# Nanobody design against YgiN

The target was the quinol monooxygenase YgiN from Pseudomonas.

Target sequence: MSIDIVVFFSVSAANRVELGRHFSELAAHTLNEPGCQRFEVYEQSPEAGGFALVERWQDDSAISDHMGMPYTEHFIANAKHLIEHSEVHRLTSLTRD

Starting nanobody, numbered sequentially along the chain: QVQLQESGGGLVQAGGSLRLSCAASGRTDTIYAMGWFRQAPGKEREFVAAIIWVDGKTNYADSVKGRFTISRDNAKNTVYLQMNSLKPEDTAVYYCAAVDLYGILGKDGYWGQGTQVTVSS

The two are predicted to dock like this:
């Protein structure tokens, strides 16, 4: 069964542009992973000041493989400190089989 | 929104064993990794062991390799730390930690309140 994940990230206004660049780089690499079915980054409204990451993975193994990729490790090492708070939601589709 | 509750600490003689438990409750379906840290009096909190929730891959601090084993029970949302061949220098408050996807265990996420382990010589 595929796995749907949404992550909300908060970030200060001062760090928004830099964090956005890191997300763009991560997404560009992640979309080439065989187990990645969806990986999209959205900016929230200026008042909310954050990002949403919308992911779909083939299975839990695909998620584990993603977390071990050099570009994911690079993101965590270099961009994670820009994130004030994150909120992860593991989802089940009401409309997909 | 994850709560962590440690148990199993206590006093033990050098060379002995203890098993710590950490039960997770709340929104546990997003946990990516769990682990243990410890803090001795006057020292900084240090990494002990971690386990990746989805695949069970483990990692240990060099100082505990071969003596400590981390494991999990998915049905109970619980991780364990089996501590064998205990030494006085293992005396510390042991903290359970958990982190969601993209988090760094020990820097992000959730902590328990700690359980004391005292190893007498």
């Amino acid at each position: 069964m595929s796995i749907d994940i949404v992550v909300f990230f908060s970030v200060s206004a001062a760090n928004r542009v830099e964090l956005g660049r890191h997300f763009s780089e991560l997404a560009a690499h992640t979309l080439n992973e065989p187990g990645c079915q969806r990986f999209e980054v959205y900016e929230q409204s200026p008042e909310a000041g954050g990002f949403a990451l919308v992911e779909r993975w083939q299975d839990d193994s695909a998620i584990s493989d993603h977390m071990g990729m050099p570009y994911t490790e690079h993101f965590i090492a270099n961009a994670k400190h820009l994130i004030e708070h994150s909120e992860v939601h593991r989802l089940t589709s009401l409309t997909r089989d | 929104q994850v709560q962590l509750q440690e148990s199993g600490g206590g006093l033990v003689q050098a060379g002995g064993s203890l098993r710590l438990s950490c039960a997770a409750s709340g929104r546990t379906d997003t946990i990516y990794a769990m682990g243990w840290f410890r803090q001795a009096p006057g020292k900084e909190r240090e990494f002990v062991a971690a386990i990746i929730w989805v695949d069970g891959k483990t990692n240990y601090a060099d100082s505990v390799k071969g003596r400590f084993t981390i494991s999990r029970d998915n049905a109970k949302n619980t991780v364990y730390l089996q501590m064998n061949s205990l030494k006085p220098e293992d005396t510390a408050v042991y903290y359970c930690a958990a982190v969601d996807l993209y988090g760094i265990l020990g820097k992000d996420g959730y902590w328990g309140q700690g359980t004391q382990v005292t190893v007498s010589s």

All structures and binding effects described here were predicted by computation, and none is an experimental result.

Round 1. With the starting nanobody as the reference, Arg27 was mutated to Tyr and Tyr32 to Gly, both in CDR1. Predicted affinity fell. Arg27 had formed a hydrogen bond with the target's His89, and Tyr32 had rested against its Met67. The variant could not be placed reliably on the target, and the effects of the two mutations could not be separated.

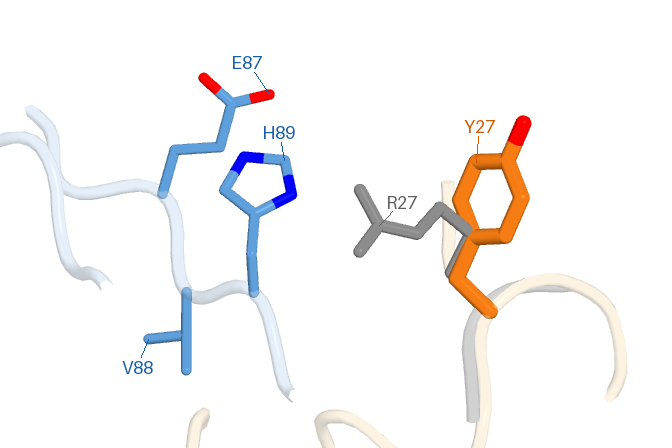
Arg27 to Tyr near target Glu87, Val88 and His89, with the variant overlaid on the reference pose (old side chain gray, new one orange, target residues blue). Each close-up shows one of several predicted models, with close polar atoms joined by dashes; the discussion ignores those that don't recur across predictions.

Round 2. Mutating Tyr102 to His in CDR3 made predicted affinity fall sharply. The tyrosine had lain against the target's Val7, Leu53 and Met67 and formed hydrogen bonds with Glu55 and His66. No dependable binding mode emerged with histidine, which is probably too short and polar to serve both the hydrophobic and the hydrogen-bonding partners.

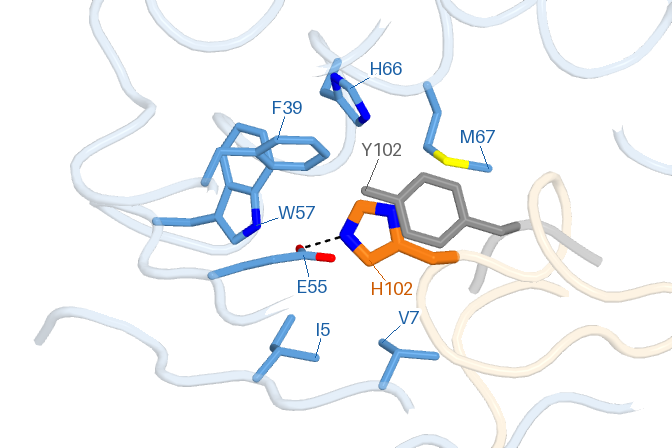
Tyr102 to His among target Val7, Glu55, His66 and Met67.

Round 3. Ile104 to Arg, in CDR3, left predicted affinity about level, and the reference was kept. Isoleucine had contacted the target's helical residues Ile76 and Lys80, whereas arginine reached only Ile76. The salt bridge from nanobody Asp108 to Lys80 also disappeared, without evident cost.

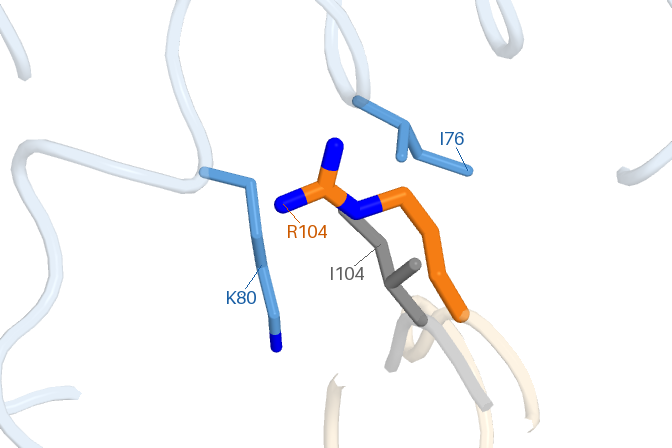
Ile104 to Arg beside target Ile76 and Lys80.

Round 4. Arg27 to Tyr was tried alone, and predicted affinity held steady, so it was not adopted. The hydrogen bond to target His89 was lost, and the tyrosine found no lasting partner. That bond therefore seemed dispensable, suggesting that the fall in round 1 came from Tyr32 to Gly, alone or in combination.

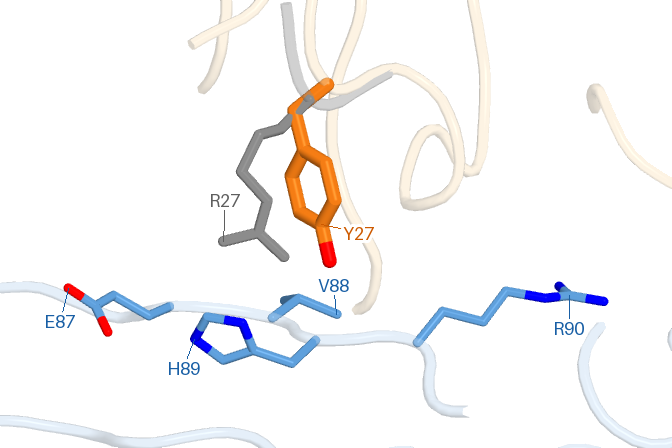
Arg27 to Tyr near target Glu87, Val88, His89 and Arg90.

Round 5. Tyr32 to Leu was paired with Tyr102 to Phe. Predicted affinity fell steeply, and the variant's position on the target was uncertain. Phenylalanine lacks the hydroxyl needed for the side-chain hydrogen bonds to target Glu55 and His66, a plausible cause. However, the aromatic ring that had met target Met67 from position 32 was removed at the same time.

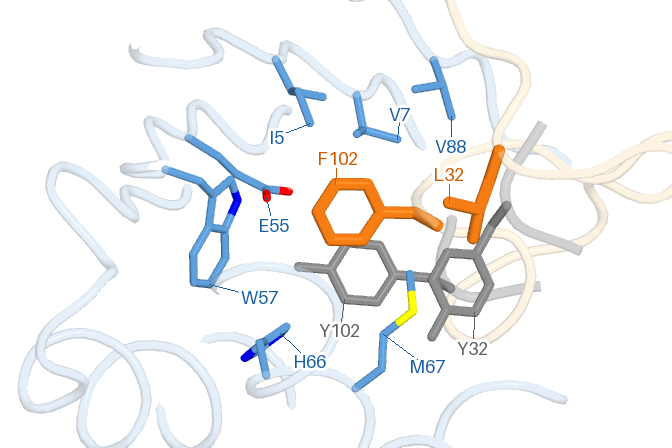
Tyr102 to Phe and Tyr32 to Leu, shown with target Val7, Glu55, His66 and Met67.

Round 6. With Lys57 mutated to Arg in CDR2, predicted affinity rose, and the variant became the reference. Lysine had made no persistent contact, but arginine leaned against the target's Ser64 and formed a salt bridge with Asp65. As both side chains are positive, the gain probably came from arginine's longer reach and broad guanidinium group.

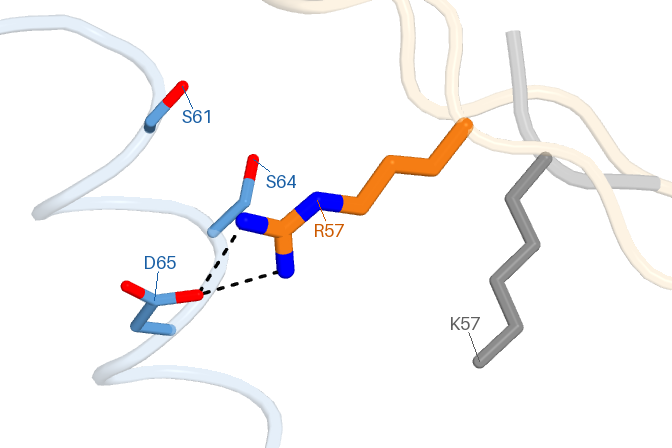
Lys57 to Arg beside target Ser61, Ser64 and Asp65.

Round 7. Arg27 to Tyr and Asp55 to His together made little difference to predicted affinity, and neither was kept. The nanobody adopted a different pose. Arg27 had only grazed target Val88 and His89, while Tyr27 lay against Arg90. In CDR2, Asp55 had been hydrogen-bonded to target Ser64, while His55 bonded to Glu73. One arrangement had apparently been traded for a comparable one.

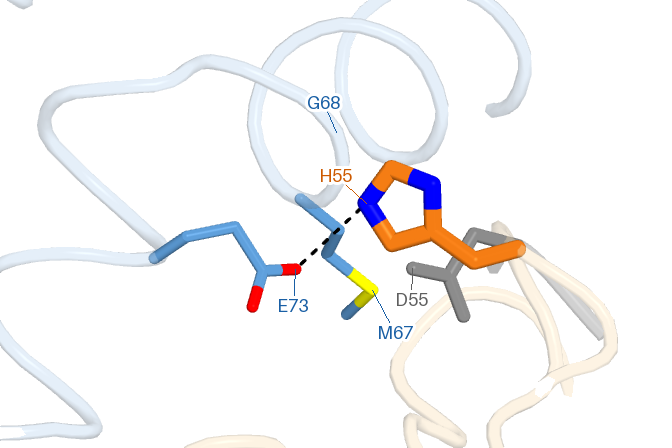
Asp55 to His near target Met67, Gly68 and Glu73, with the reference nanobody overlaid on the new pose.

Round 8. Tyr102 to Thr brought a large fall in predicted affinity and left no well-defined complex. Threonine has a hydroxyl, but holds it close to the backbone. It was probably unable to reach target Glu55 and His66 or to fill the space bordered by Val7, Leu53, Met67 and Thr72.

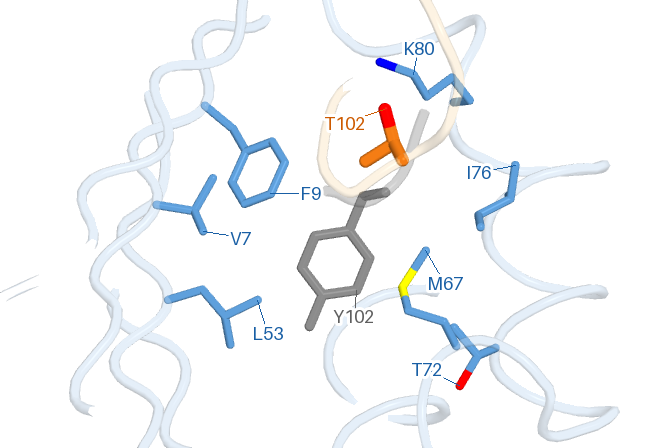
Tyr102 to Thr near target Val7, Leu53, Met67 and Thr72, with the variant overlaid on the reference pose.

Round 9. Three mutations were combined: Arg57 to His, Leu101 to Val and Tyr102 to Phe. Predicted affinity fell heavily, and the modelled pose was unreliable. They removed the arginine that paired with target Asp65, shortened the side chain touching Ile5, Met67 and Val88, and took away the hydroxyl at position 102. Any could have contributed, although every replacement of Tyr102 so far had accompanied a large fall.

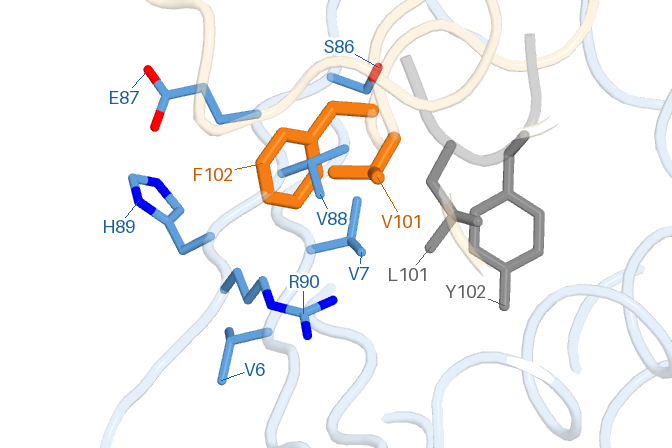
Tyr102 to Phe and Leu101 to Val near target Val7, Val88 and His89, with the variant overlaid on the reference pose.

Round 10. Val54 to Gly, in CDR2, raised predicted affinity and gave a new reference. Valine had pressed against the target's Asp60, which glycine only brushed, and nanobody Tyr32 gained a contact with target Ile63. Removing a hydrophobic branch from beside a carboxylate, or giving the loop more freedom, may have let the nanobody settle better on this helix.

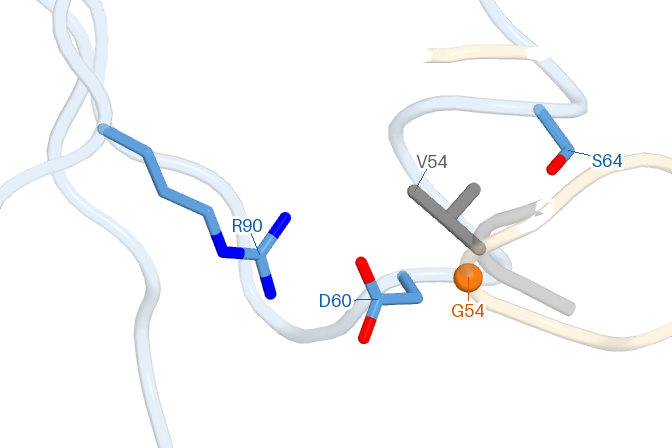
Val54 to Gly, shown with target Asp60, Ser64 and Arg90.

Round 11. After Tyr32 was mutated to Phe, predicted affinity was essentially unchanged, and tyrosine stayed. Phenylalanine kept the contacts with target Ile63 and Met67 and added one with Ser64. The ring, rather than the hydroxyl, appeared to do the work here.

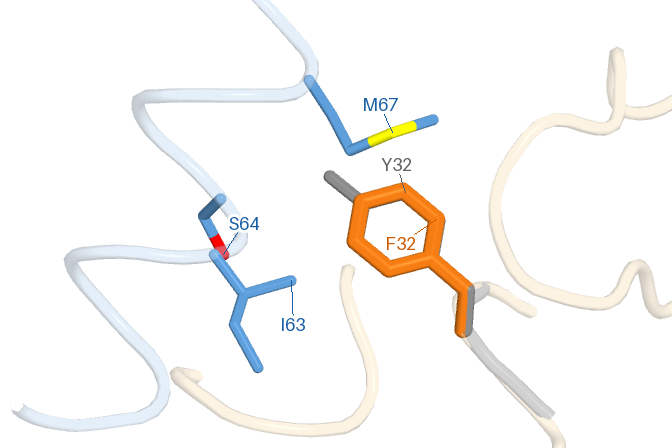
Tyr32 to Phe beside target Ile63, Ser64 and Met67.

Round 12. Gly54 to Arg caused a steep fall in predicted affinity. Glycine had sat lightly by target Asp60, but arginine did not pair with that acid. The nanobody took another pose, with Arg54 hydrogen-bonded to the backbone of target Ser64 and lying against Met67 and Gly68. The original pose may have had no room for so large a side chain.

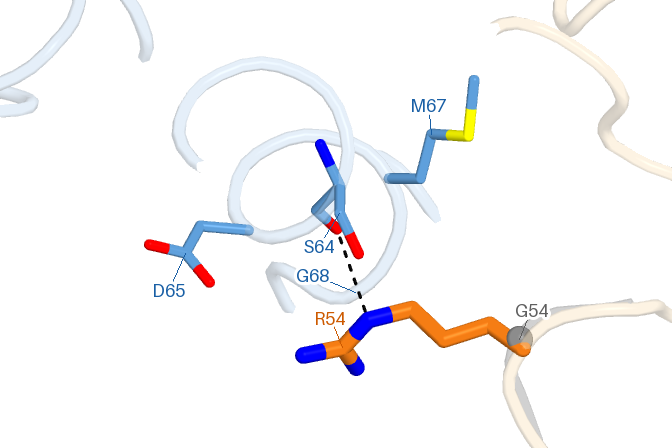
Gly54 to Arg near target Ser64, Asp65, Met67 and Gly68, with the reference nanobody overlaid on the new pose.

Round 13. Tyr32 to Ile, Ile52 to Asn and Asp55 to Leu were introduced together, and predicted affinity fell a long way. No trustworthy pose was found. Ile52 had only skimmed target Ser64, but Asp55 had hydrogen-bonded to it while touching Asp60 and Ser61. Leucine cannot make that side-chain bond, and isoleucine offers no ring to target Ile63 and Met67, so either loss may have mattered.

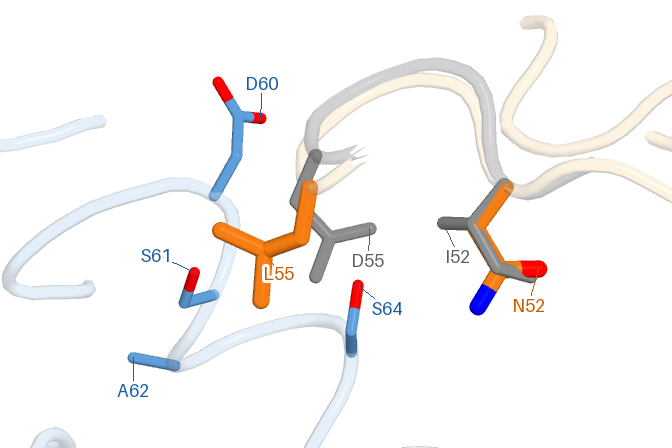
Asp55 to Leu and Ile52 to Asn near target Asp60, Ser61 and Ser64, with the variant overlaid on the reference pose.

Round 14. Tyr32 to His lowered predicted affinity. Histidine still met the target's Met67 but no longer reached Ile63. Given that phenylalanine had been tolerated, this hydrophobic patch seemed to prefer a larger, less polar ring.

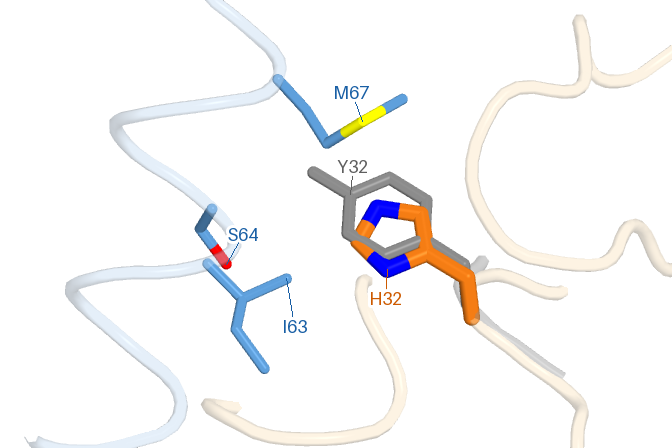
Tyr32 to His beside target Ile63, Ser64 and Met67.

Round 15. Leu101 to Ile, in CDR3, had no clear effect on predicted affinity and was not carried forward. Isoleucine kept target Met67 and Val88 but lost Ile5, while nanobody Asp100 picked up a contact with Val88. Either of these similarly sized hydrophobic side chains appeared to suit the site.

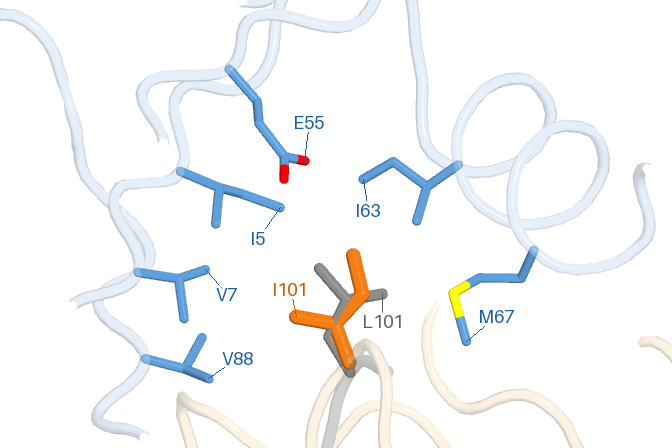
Leu101 to Ile among target Ile5, Met67 and Val88.

Round 16. Thr30 to Ser in CDR1 was combined with Lys107 to Glu in CDR3. Predicted affinity rose, and both entered the reference. Serine touched target Val88 as threonine had. Lys107 had had no stable partner, whereas glutamate formed a salt bridge with target Lys80. Nanobody Asp108 also regained its bridge to Lys80, and Arg27 its hydrogen bond to target His89. Reversing the charge near Lys80 was a plausible explanation, but neither mutation was tested alone.

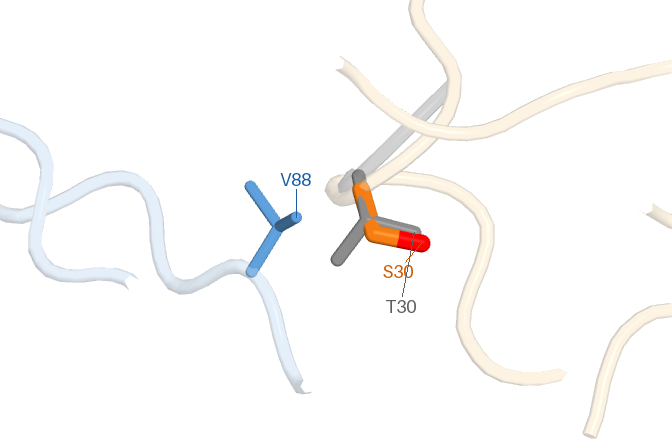
Thr30 to Ser beside target Val88.

Round 17. CDR2 received Trp53 to Leu, Gly54 to Ile and Arg57 to Lys, and predicted affinity fell. Position 53 stayed clear of the target. Ile54 contacted target Asp60, Ile63 and Ser64, and nanobody Asp29 and Asp55 gained contacts with target Arg90 and Ser64, respectively. However, Lys57 lost arginine's hold on target Ser61, Ser64 and Asp65, and the bridge from Glu107 to target Lys80 broke. The fall was consistent with undoing the gains of rounds 6 and 10.

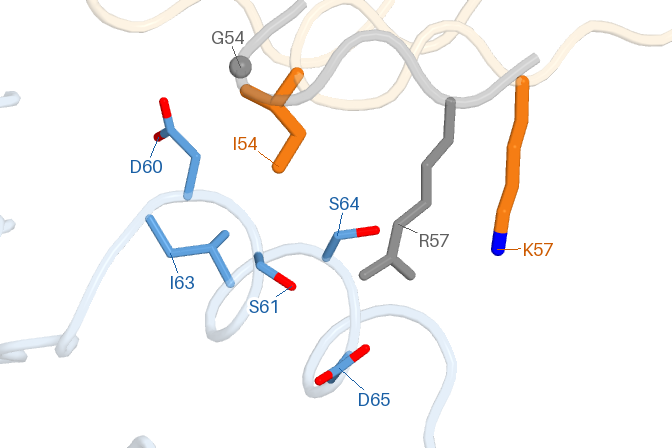
Gly54 to Ile and Arg57 to Lys along target Asp60, Ser61, Ile63, Ser64 and Asp65.

Round 18. With Asp55 to Ser and Ile104 to Leu, predicted affinity fell markedly. Leucine kept the contact with target Ile76 and added Lys80. Serine lost aspartate's hydrogen bond to target Ser64 and only just reached Asp60 and Ser64. Nanobody Arg57 also let go of Ser64 and the Ser61 backbone. The lost contacts clustered in CDR2, suggesting that Asp55 helped organize that loop, though its mutation was not isolated.

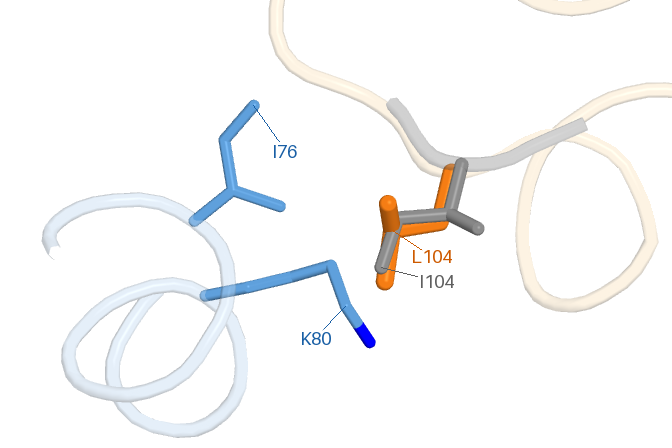
Ile104 to Leu beside target Ile76 and Lys80.

Round 19. Trp53 to Leu, Gly103 to Leu and Ile104 to Arg were made together. Predicted affinity rose, and all three were kept. Position 53 again stayed off the target. Gly103 had grazed target Met67, whereas Leu103 lay against Lys80, probably along its aliphatic stem. Arg104 retained target Ile76 and added a salt bridge with Glu73. The same arginine had been neutral in round 3, without that bridge, so any benefit from it probably depended on the surrounding mutations.

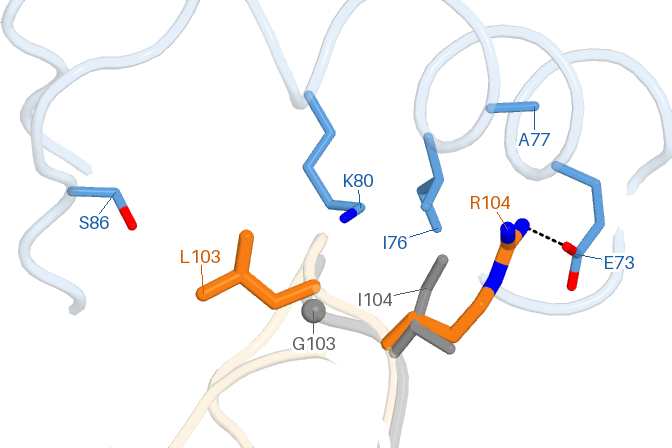
Ile104 to Arg and Gly103 to Leu beside target Glu73, Ile76, Ala77 and Lys80.

The round 19 variant was the best design overall, with a confidently modelled interface and predicted affinity far above that of the starting nanobody. It carried Thr30 to Ser, Trp53 to Leu, Val54 to Gly, Lys57 to Arg, Gly103 to Leu, Ile104 to Arg and Lys107 to Glu.

Final sequence: QVQLQESGGGLVQAGGSLRLSCAASGRTDSIYAMGWFRQAPGKEREFVAAIILGDGRTNYADSVKGRFTISRDNAKNTVYLQMNSLKPEDTAVYYCAAVDLYLRLGEDGYWGQGTQVTVSS

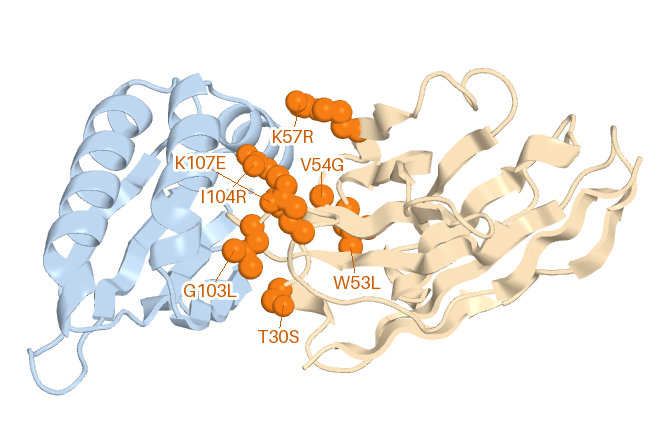
The final complex, with the target pale blue, the nanobody pale orange and side chains that differ from the start as orange spheres.

Above all, the predictions favored tyrosine at nanobody position 102, lying among target Val7, Leu53, Met67 and Thr72 and hydrogen-bonding to Glu55 and His66. Beside it, they favored leucine or isoleucine at 101 against target Met67 and Val88, and tyrosine or phenylalanine at 32 against Ile63 and Met67.

Along the target helix from Asp60 to Asp65, the preferred nanobody residues were glycine at 54, aspartate at 55 for Ser64 and arginine at 57 for Asp65. On the helix from Glu73 to Lys80, the favored designs matched the target's charges, with arginine at 104 for Glu73 and acids at 107 and 108 for Lys80, plus leucine at 103. The mutations at 103, 104 and 107 raised predicted affinity only as parts of combinations.

The predictions argued against replacing the nanobody's Tyr102, putting bulk at 54, using a smaller or more polar side chain at 32, or returning to lysine at 57. Less directly, they also disfavored leucine or serine in place of Asp55.